Biochemist: The target is Sigma-70 region 4 type 2, from Haliscomenobacter hydrossis: MINHFRRGKAQPQSDDLSLASELPGEAFDPATQQMVEYVQELIKTSLSEEDQLIMRLRAIEDYTYQEIADIMGMPIDTVSTRIHRARRILRNKI

The starting minibinder is: SILTRIIITLMRNAPLADLRILIRRAERRQGEDDPITVAARRILREKERAGDDRPRGEADRPLPEATFWLLFIARDPAADEEEENQ

Computed backbone of the complex, before any changes:
């Protein structure tokens, strides 16, 4: 039932690369490593300092929009607009 | 998509405690039926069954902050609208 739905069943394509990077202690997936570094760089270079803080409060600290509005001293509609815009910018670049 | 594949990889390498936090957040923000939430619960269940006896557990680290960035960037905009309307 559950066991047999291991992802190993989807074997044709290029899954070999992922398996090759499973070595203990040194194992990391190059594509994953690159995306981790890339997204952090994108945030720094694509968003204003204030938008970076708003996005951190939302994405990392998991505050609600109202809580962010209170923290930043801005209307909740402004928080929503800035988050939507920032997310679109980042999504278009990834 | 490549983004989804990377998120899955990050979740697979995460400690159980981090996965539980991620799942709780996703259920609260996106709902229990969101594809990422479903995938995360499946991965958690697989890791719990395996007992995690590989050396990889010794090298495991808290989920990279980037995981939460990627999840937020990938999430459905409609879920954001639901939160505003509560």
């Amino acid at each position: 039932m559950i066991n047999h739905f291991r992802r190993g069943k989807a074997q044709p394509q290029s899954d070999d690369l992922s398996l090759a990077s499973e070595l203990p202690g040194e194992a990391f997936d190059p594509a994953t490593q690159q995306m981790v570094e890339y997204v952090q760089e994108l945030i720094k270079t694509s968003l204003s300092e204030e938008d970076q803080l708003i996005m951190r409060l939302r994405a990392i600290e998991d505050y609600t929009y109202q809580e962010i509005a209170d923290i930043m001293g801005m209307p909740i509609d402004t928080v929503s607009t800035r988050i939507h815009r920032a997310r679109r910018i980042l999504r278009n670049k990834i | 998509s490549i983004l989804t594949r990377i998120i899955i990889t990050l979740m697979r390498n995460a400690p159980l405690a981090d996965l539980r936090i991620l799942i709780r957040r996703a259920e609260r923000r996106q709902g229990e039926d969101d594809p990422i939430t479903v995938a995360a619960r499946r991965i958690l269940r697989e890791k719990e069954r395996a007992g995690d006896d590989r050396p990889r557990g010794e090298a495991d680290r808290p989920l990279p902050e980037a995981t939460f960035w990627l999840l937020f960037i990938a999430r459905d905009p409609a879920a954001d609208e639901e939160e505003e309307n509560q």

Structural biologist: Every structure and outcome here is predicted, and none is measured.

Biochemist: So if I introduce I6Y, R25S and D80M into the binder, does binding go down?

Structural biologist: Yes, predicted binding drops. S25 loses arginine's hydrogen bond to the target's I60 backbone, and M80 cannot keep aspartate's salt bridge to target R87. Y6 touches the same residues as isoleucine. The lost polar contacts may be responsible.

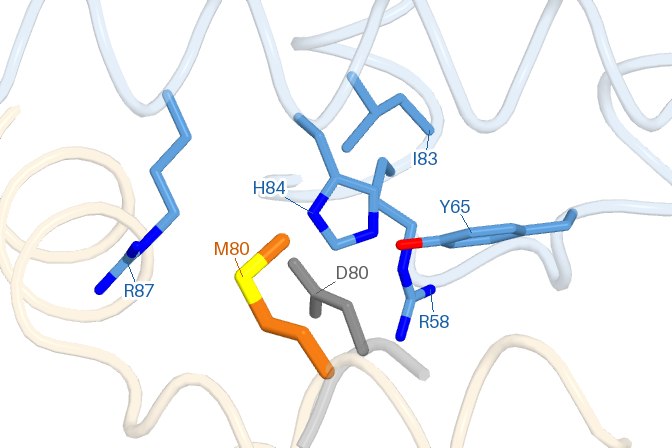
D80M near target Y65, H84 and R87, with the old side chain gray, the new one orange and target residues blue. Here and below, any dashes link polar atoms that lie close in one sampled model; a bond that most other predictions lack is treated as absent in the text.

Biochemist: Judge the R45A, F72N, E83A variant: does binding drop?

Structural biologist: Yes, it is predicted to drop. F72, on binder helix 4, lies against target M55, R58, A59, I83 and R87. Smaller, polar asparagine hydrogen-bonds to R87 but loses most of that packing, the likely cost, since the other replaced residues make no steady contact.

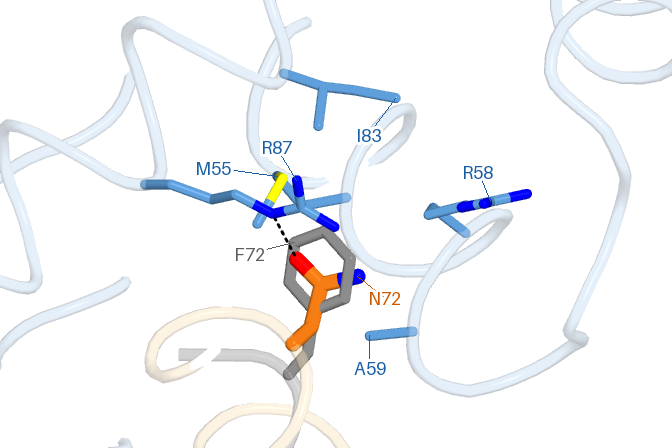
F72N among target M55, R58, A59, I83 and R87.

Biochemist: With R54Y, F72W and D80E, is binding tighter or looser than for the parent sequence?

Structural biologist: Looser, in the prediction. W72 keeps phenylalanine's partners, E80 bridges to target R58 instead of R87, and position 54 stays off the target. The binder shifts, perhaps to accommodate the larger side chains.

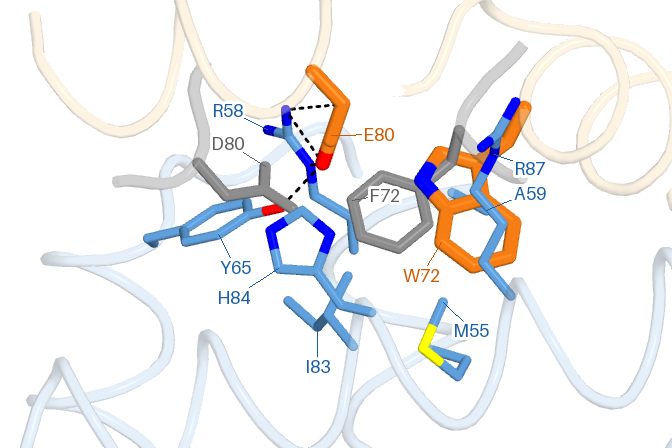
F72W and D80E near target M55, R58, Y65 and R87.

Biochemist: If I introduce R56W, A66E and F72A, does binding go down?

Structural biologist: Yes, modelled binding falls, and the binder sits differently. Alanine abandons F72's contacts, while the charged E66 leaves target V36 for I60. Both plausibly disrupt helix 4's nonpolar packing. Binder W56 makes no steady contact.

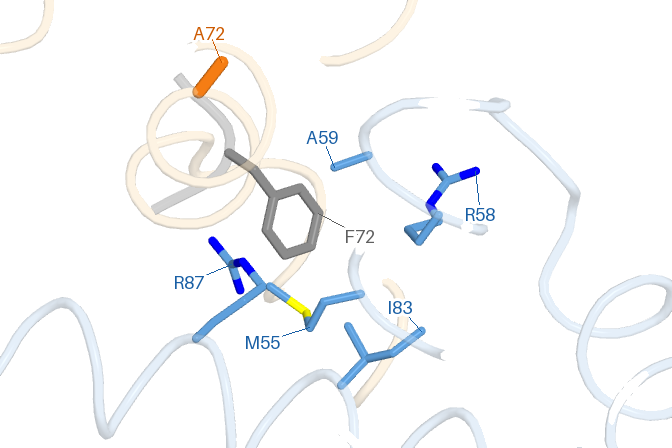
F72A beside target M55, R58, A59, I83 and R87.

Biochemist: Judge R12Y, R25Y and L70I: does binding drop?

Structural biologist: No, predicted binding holds steady. Y25 hydrogen-bonds to the target backbone at A59 instead of I60. I70, still hydrophobic, keeps target V39 but loses M35, and Y12 finds no partner. The parent sequence stays.

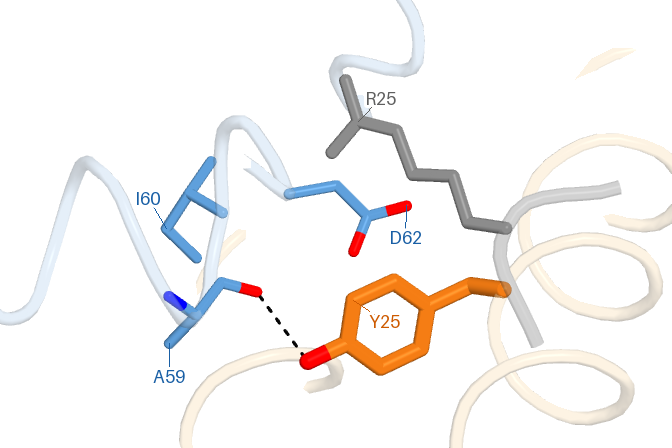
R25Y near target A59, I60 and D62.

Biochemist: Do R56Y, L63H and F68L make binding tighter or looser?

Structural biologist: Tighter, by prediction, so this becomes the parent sequence. On helix 4, F68 only grazed target A59 and I60, whereas L68 settles against I60; Y56 and H63 make no steady contact. Leucine may fit that nonpolar surface better, though the binder also shifts and no mutation is isolated.

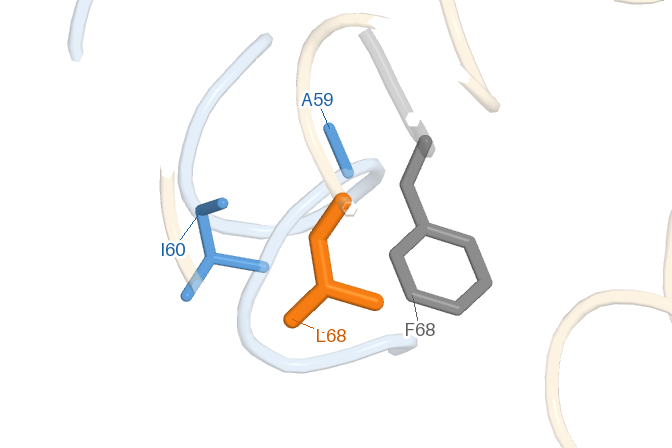
F68L beside target A59 and I60.

Biochemist: So if I add R29T, P77M and E84R, does binding go down?

Structural biologist: Yes, predicted binding falls sharply, with no reliable placement of the binder. In the parent sequence, R29 pairs with target D62, E84 rests on target Y65, and P77 skims target H84 and R87. An arginine at 84 might be repelled by this basic region, but the cause is unresolved.

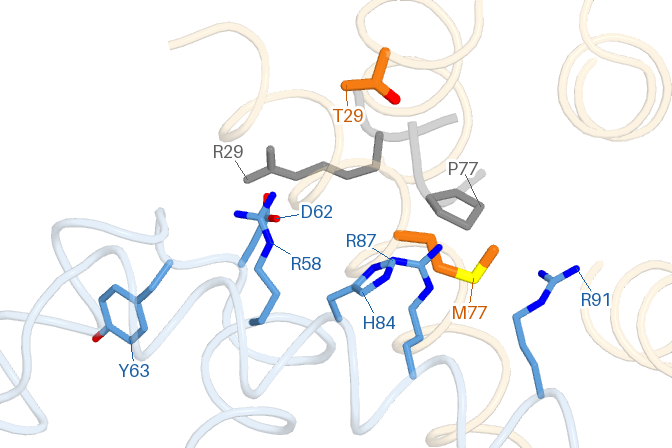
P77M and R29T laid onto the earlier design's pose, near target R58, D62, H84 and R87.

Biochemist: Judge S1L, N13H and E83K: does binding drop?

Structural biologist: No, it is expected to hold. H13 keeps asparagine's contact with target F28 and adds a hydrogen bond to the target's E26 backbone, while K83 loses the salt bridge to target R58. L1 touches nothing steadily. These mutations are not kept.

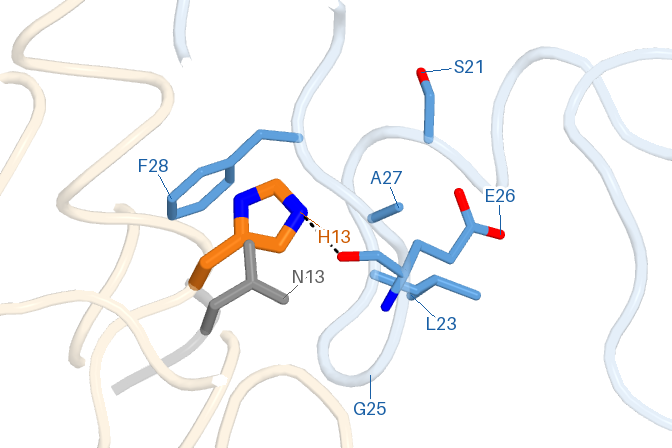
N13H near target E26 and F28.

Biochemist: Is the L10M, E65D, P77A variant a tighter or looser binder?

Structural biologist: Much looser, as modelled. M10 keeps target V36 but loses T32, D65 retains the salt bridge to target R56, and A77 gives up only glancing contacts. The binder shifts and sheds contacts elsewhere, but these small differences hardly explain so large a loss.

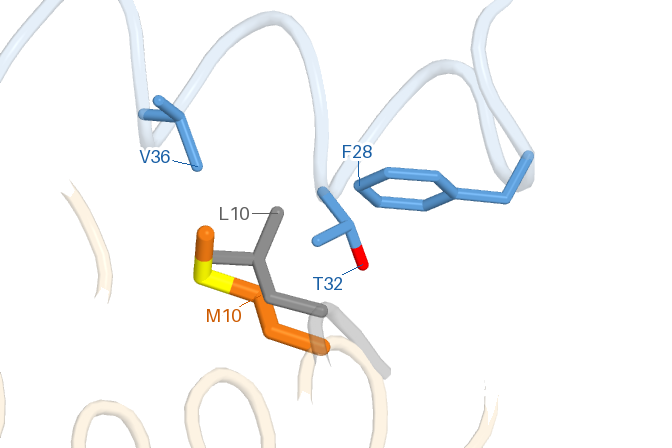
L10M near target F28, T32 and V36.

Biochemist: If I introduce I2Y, I8F and E83L, does binding go down?

Structural biologist: No, computed binding is about level, and the parent sequence stays. Y2 reaches target A31, where isoleucine brushed M35, and F8 stays off the target. L83 loses the bridge to target R58, which again appears dispensable.

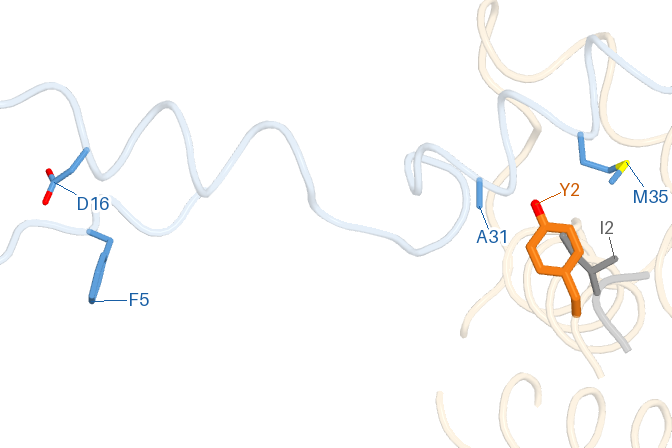
I2Y near target A31 and M35.

Biochemist: Judge R12T, R25H and E83R: does binding drop?

Structural biologist: Yes, the prediction is weaker. T12 loses a hydrogen bond to the target's A20 backbone. Shorter H25 loses arginine's bonds to the target's A59 and I60 backbone and its bridge to D62. R83 cannot pair with target R58, and binder helix 1 loses packing on target T32. The losses may add up.

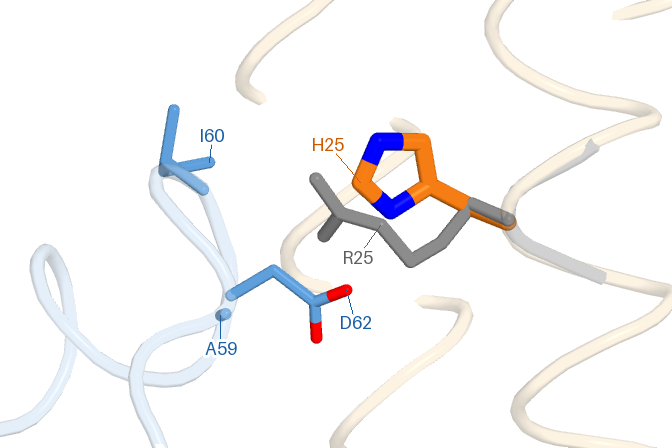
R25H near target A59, I60 and D62, with the old binder laid onto the new pose.

Biochemist: Do S1N, R28Q and P35T tighten or loosen binding?

Structural biologist: They are predicted to loosen it. R28, on helix 2, forms a salt bridge with target D62, which neutral glutamine scarcely reaches. Binder positions 1 and 35 make no steady contact, so the lost charge pair is the likeliest cause.

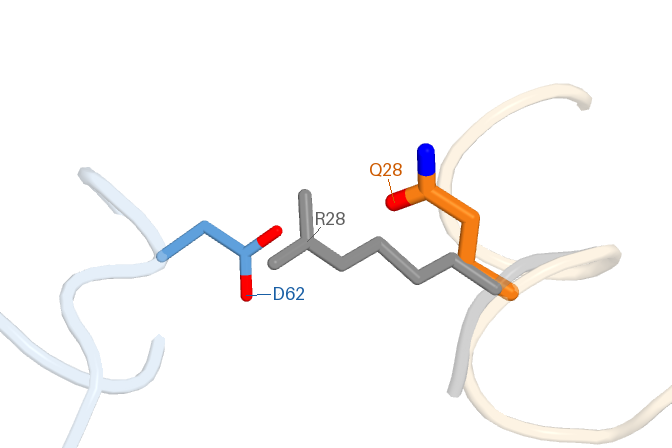
R28Q beside target D62, with the old binder laid onto the new pose.

Biochemist: So with L3A, L68K and D80E, does binding go down?

Structural biologist: Yes, steeply in the prediction, and the binder's position becomes uncertain. The mutations trim L3, which touched target I94, put a charge where L68 met target I60, and lengthen D80, which bonded to target Y65 and R87. Any could contribute.

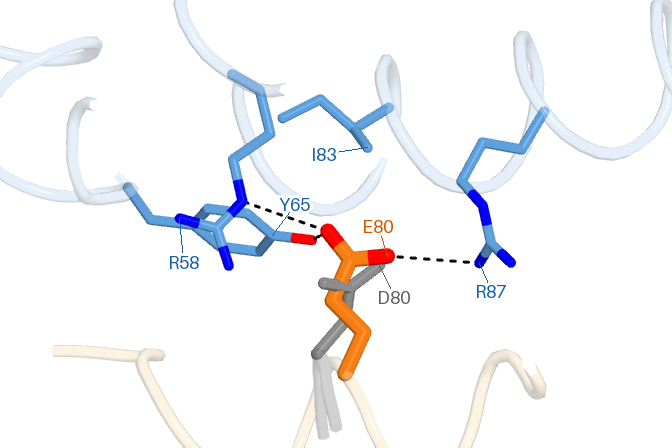
D80E near target R58, Y65, I83 and R87.

Biochemist: Judge R5S, R28S and L70R: does binding drop?

Structural biologist: Yes, predicted binding drops heavily, leaving no trustworthy pose. R5 only brushed target L19, but serine cannot replace R28's bridge to target D62, and arginine probably suits target V39 poorly compared with L70.

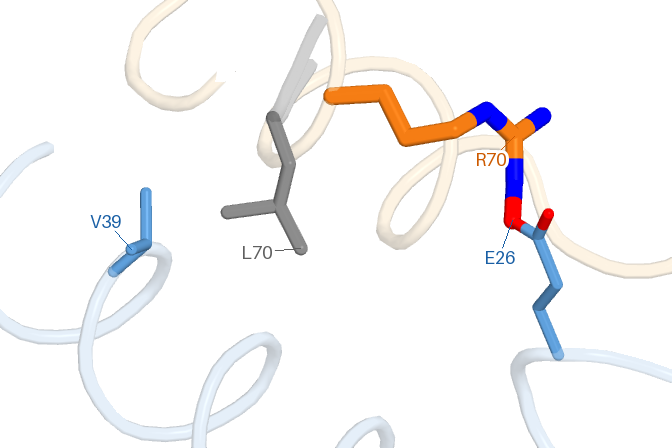
L70R near target E26 and V39.

Biochemist: With D52E, P64L and W69Q, is binding tighter or looser?

Structural biologist: Much tighter, by prediction, making this the parent sequence. On helix 4, W69 covered target I43, M55, R56, A59 and I60; Q69 keeps I43 and I60. Neither E52 nor L64 makes steady contact. The binder shifts, and its N13 hydrogen-bonds to target T32. Removing proline might steady helix 4, but the contacts alone don't explain the gain.

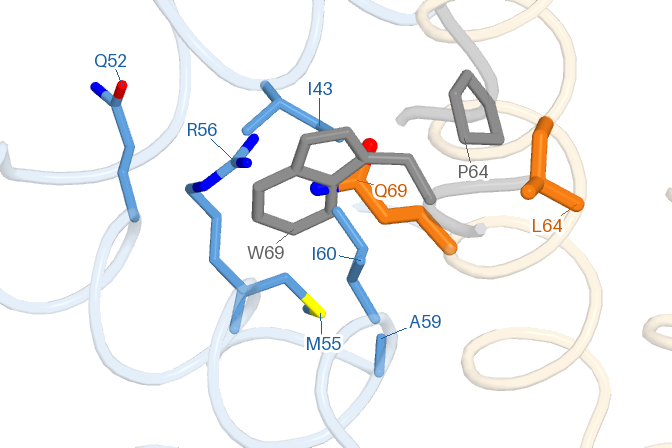
W69Q and P64L near target I43, M55, R56, A59 and I60.

Biochemist: If I introduce E58R, E65G and E81K, does binding go down?

Structural biologist: Yes, modelled binding falls a long way. G65 loses glutamate's bridge to target R56 and its packing on I60, and glycine may loosen helix 4. The other positions make no steady contact, though their charge reversals could be unwelcome near an arginine-rich surface.

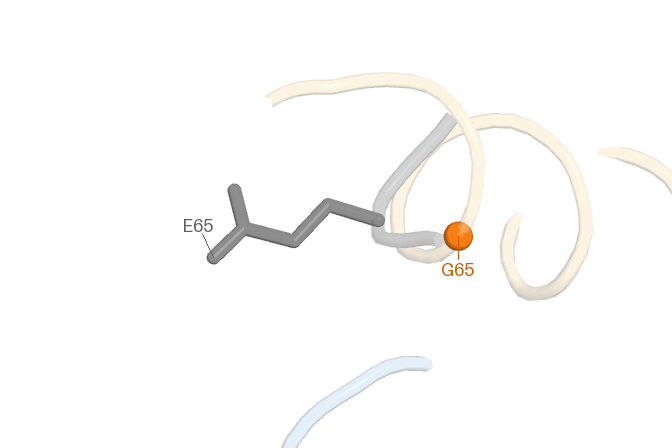
E65G, with the old binder laid onto the new pose.

Biochemist: Judge R25N, A59R and H63L: does binding drop?

Structural biologist: No, predicted binding stays level. N25 gives up arginine's bonds around target D62, while the binder's R59 and L63 both reach target F28, possibly compensating. The parent sequence stays.

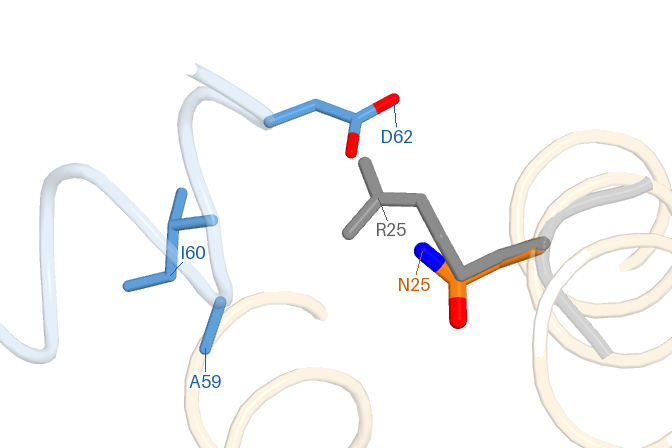
R25N near target A59, I60 and D62.

Biochemist: Do H63L, Q69Y and P77E give tighter or looser binding?

Structural biologist: Neither; it is predicted to bind about as well. L63 adds target F28, Y69 regains the surface tryptophan covered, and E77 bridges to target R88. Broader contact brings no evident gain, and the variant is not kept.

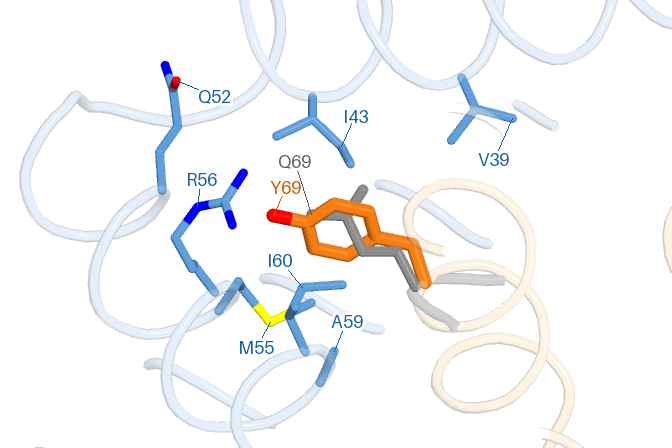
Q69Y among target I43, M55, R56, A59 and I60.

Biochemist: So if I introduce R25M, R29E and F72K, does binding go down?

Structural biologist: No, computed binding holds steady. M25 and E29 lose their bridges to target D62, though R29's repulsion with target R58 also goes. K72 brings its own positive charge near R58, yet still lies against target R58 and A59, so its long chain may partly substitute for the ring. The parent sequence stays.

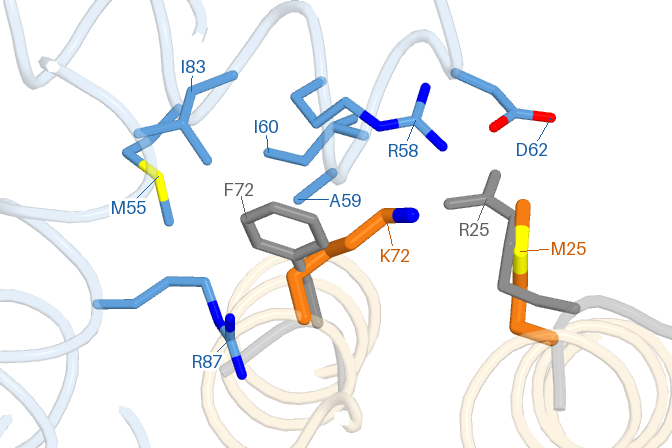
F72K and R25M near target R58, A59, D62 and R87.

Biochemist: Which design is best overall?

Structural biologist: The one carrying D52E, R56Y, L63H, P64L, F68L and W69Q, predicted to bind far better than the start: SILTRIIITLMRNAPLADLRILIRRAERRQGEDDPITVAARRILREKERAGEDRPYGEADRPHLEATLQLLFIARDPAADEEEENQ

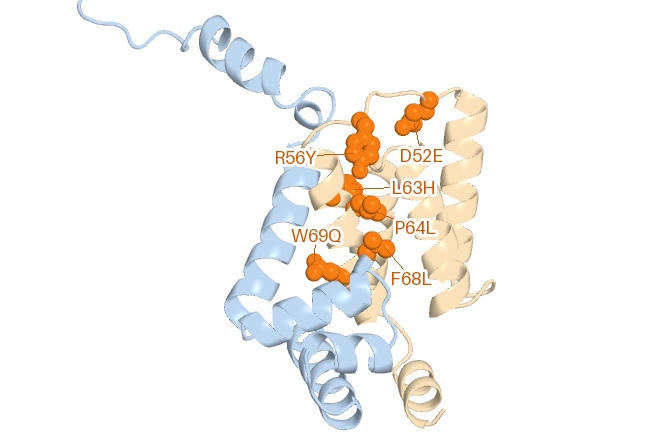
The final complex, target pale blue and binder pale orange, with side chains that differ from the start as orange spheres.

Biochemist: What does this target want from a binder?

Structural biologist: The predictions favor a largely nonpolar helix 4 against target V36, V39, I43 and I60: alanine at 66, leucine at 68, and leucine or isoleucine at 70. Glutamine or tyrosine serves at 69. F72 spans target M55 to R87, and I73 rests on target L90 and R91.

Around that core, they favor E65 for target R56, R28 for target D62 and D80 for target R87. The salt bridges from binder positions 25, 29 and 83 appear more negotiable.

They disfavor charges at 66, 68 and 70, shortening E65, replacing R28 or D80, and alanine, asparagine or tryptophan at 72. Because the mutations come in groups, each preference remains an inference.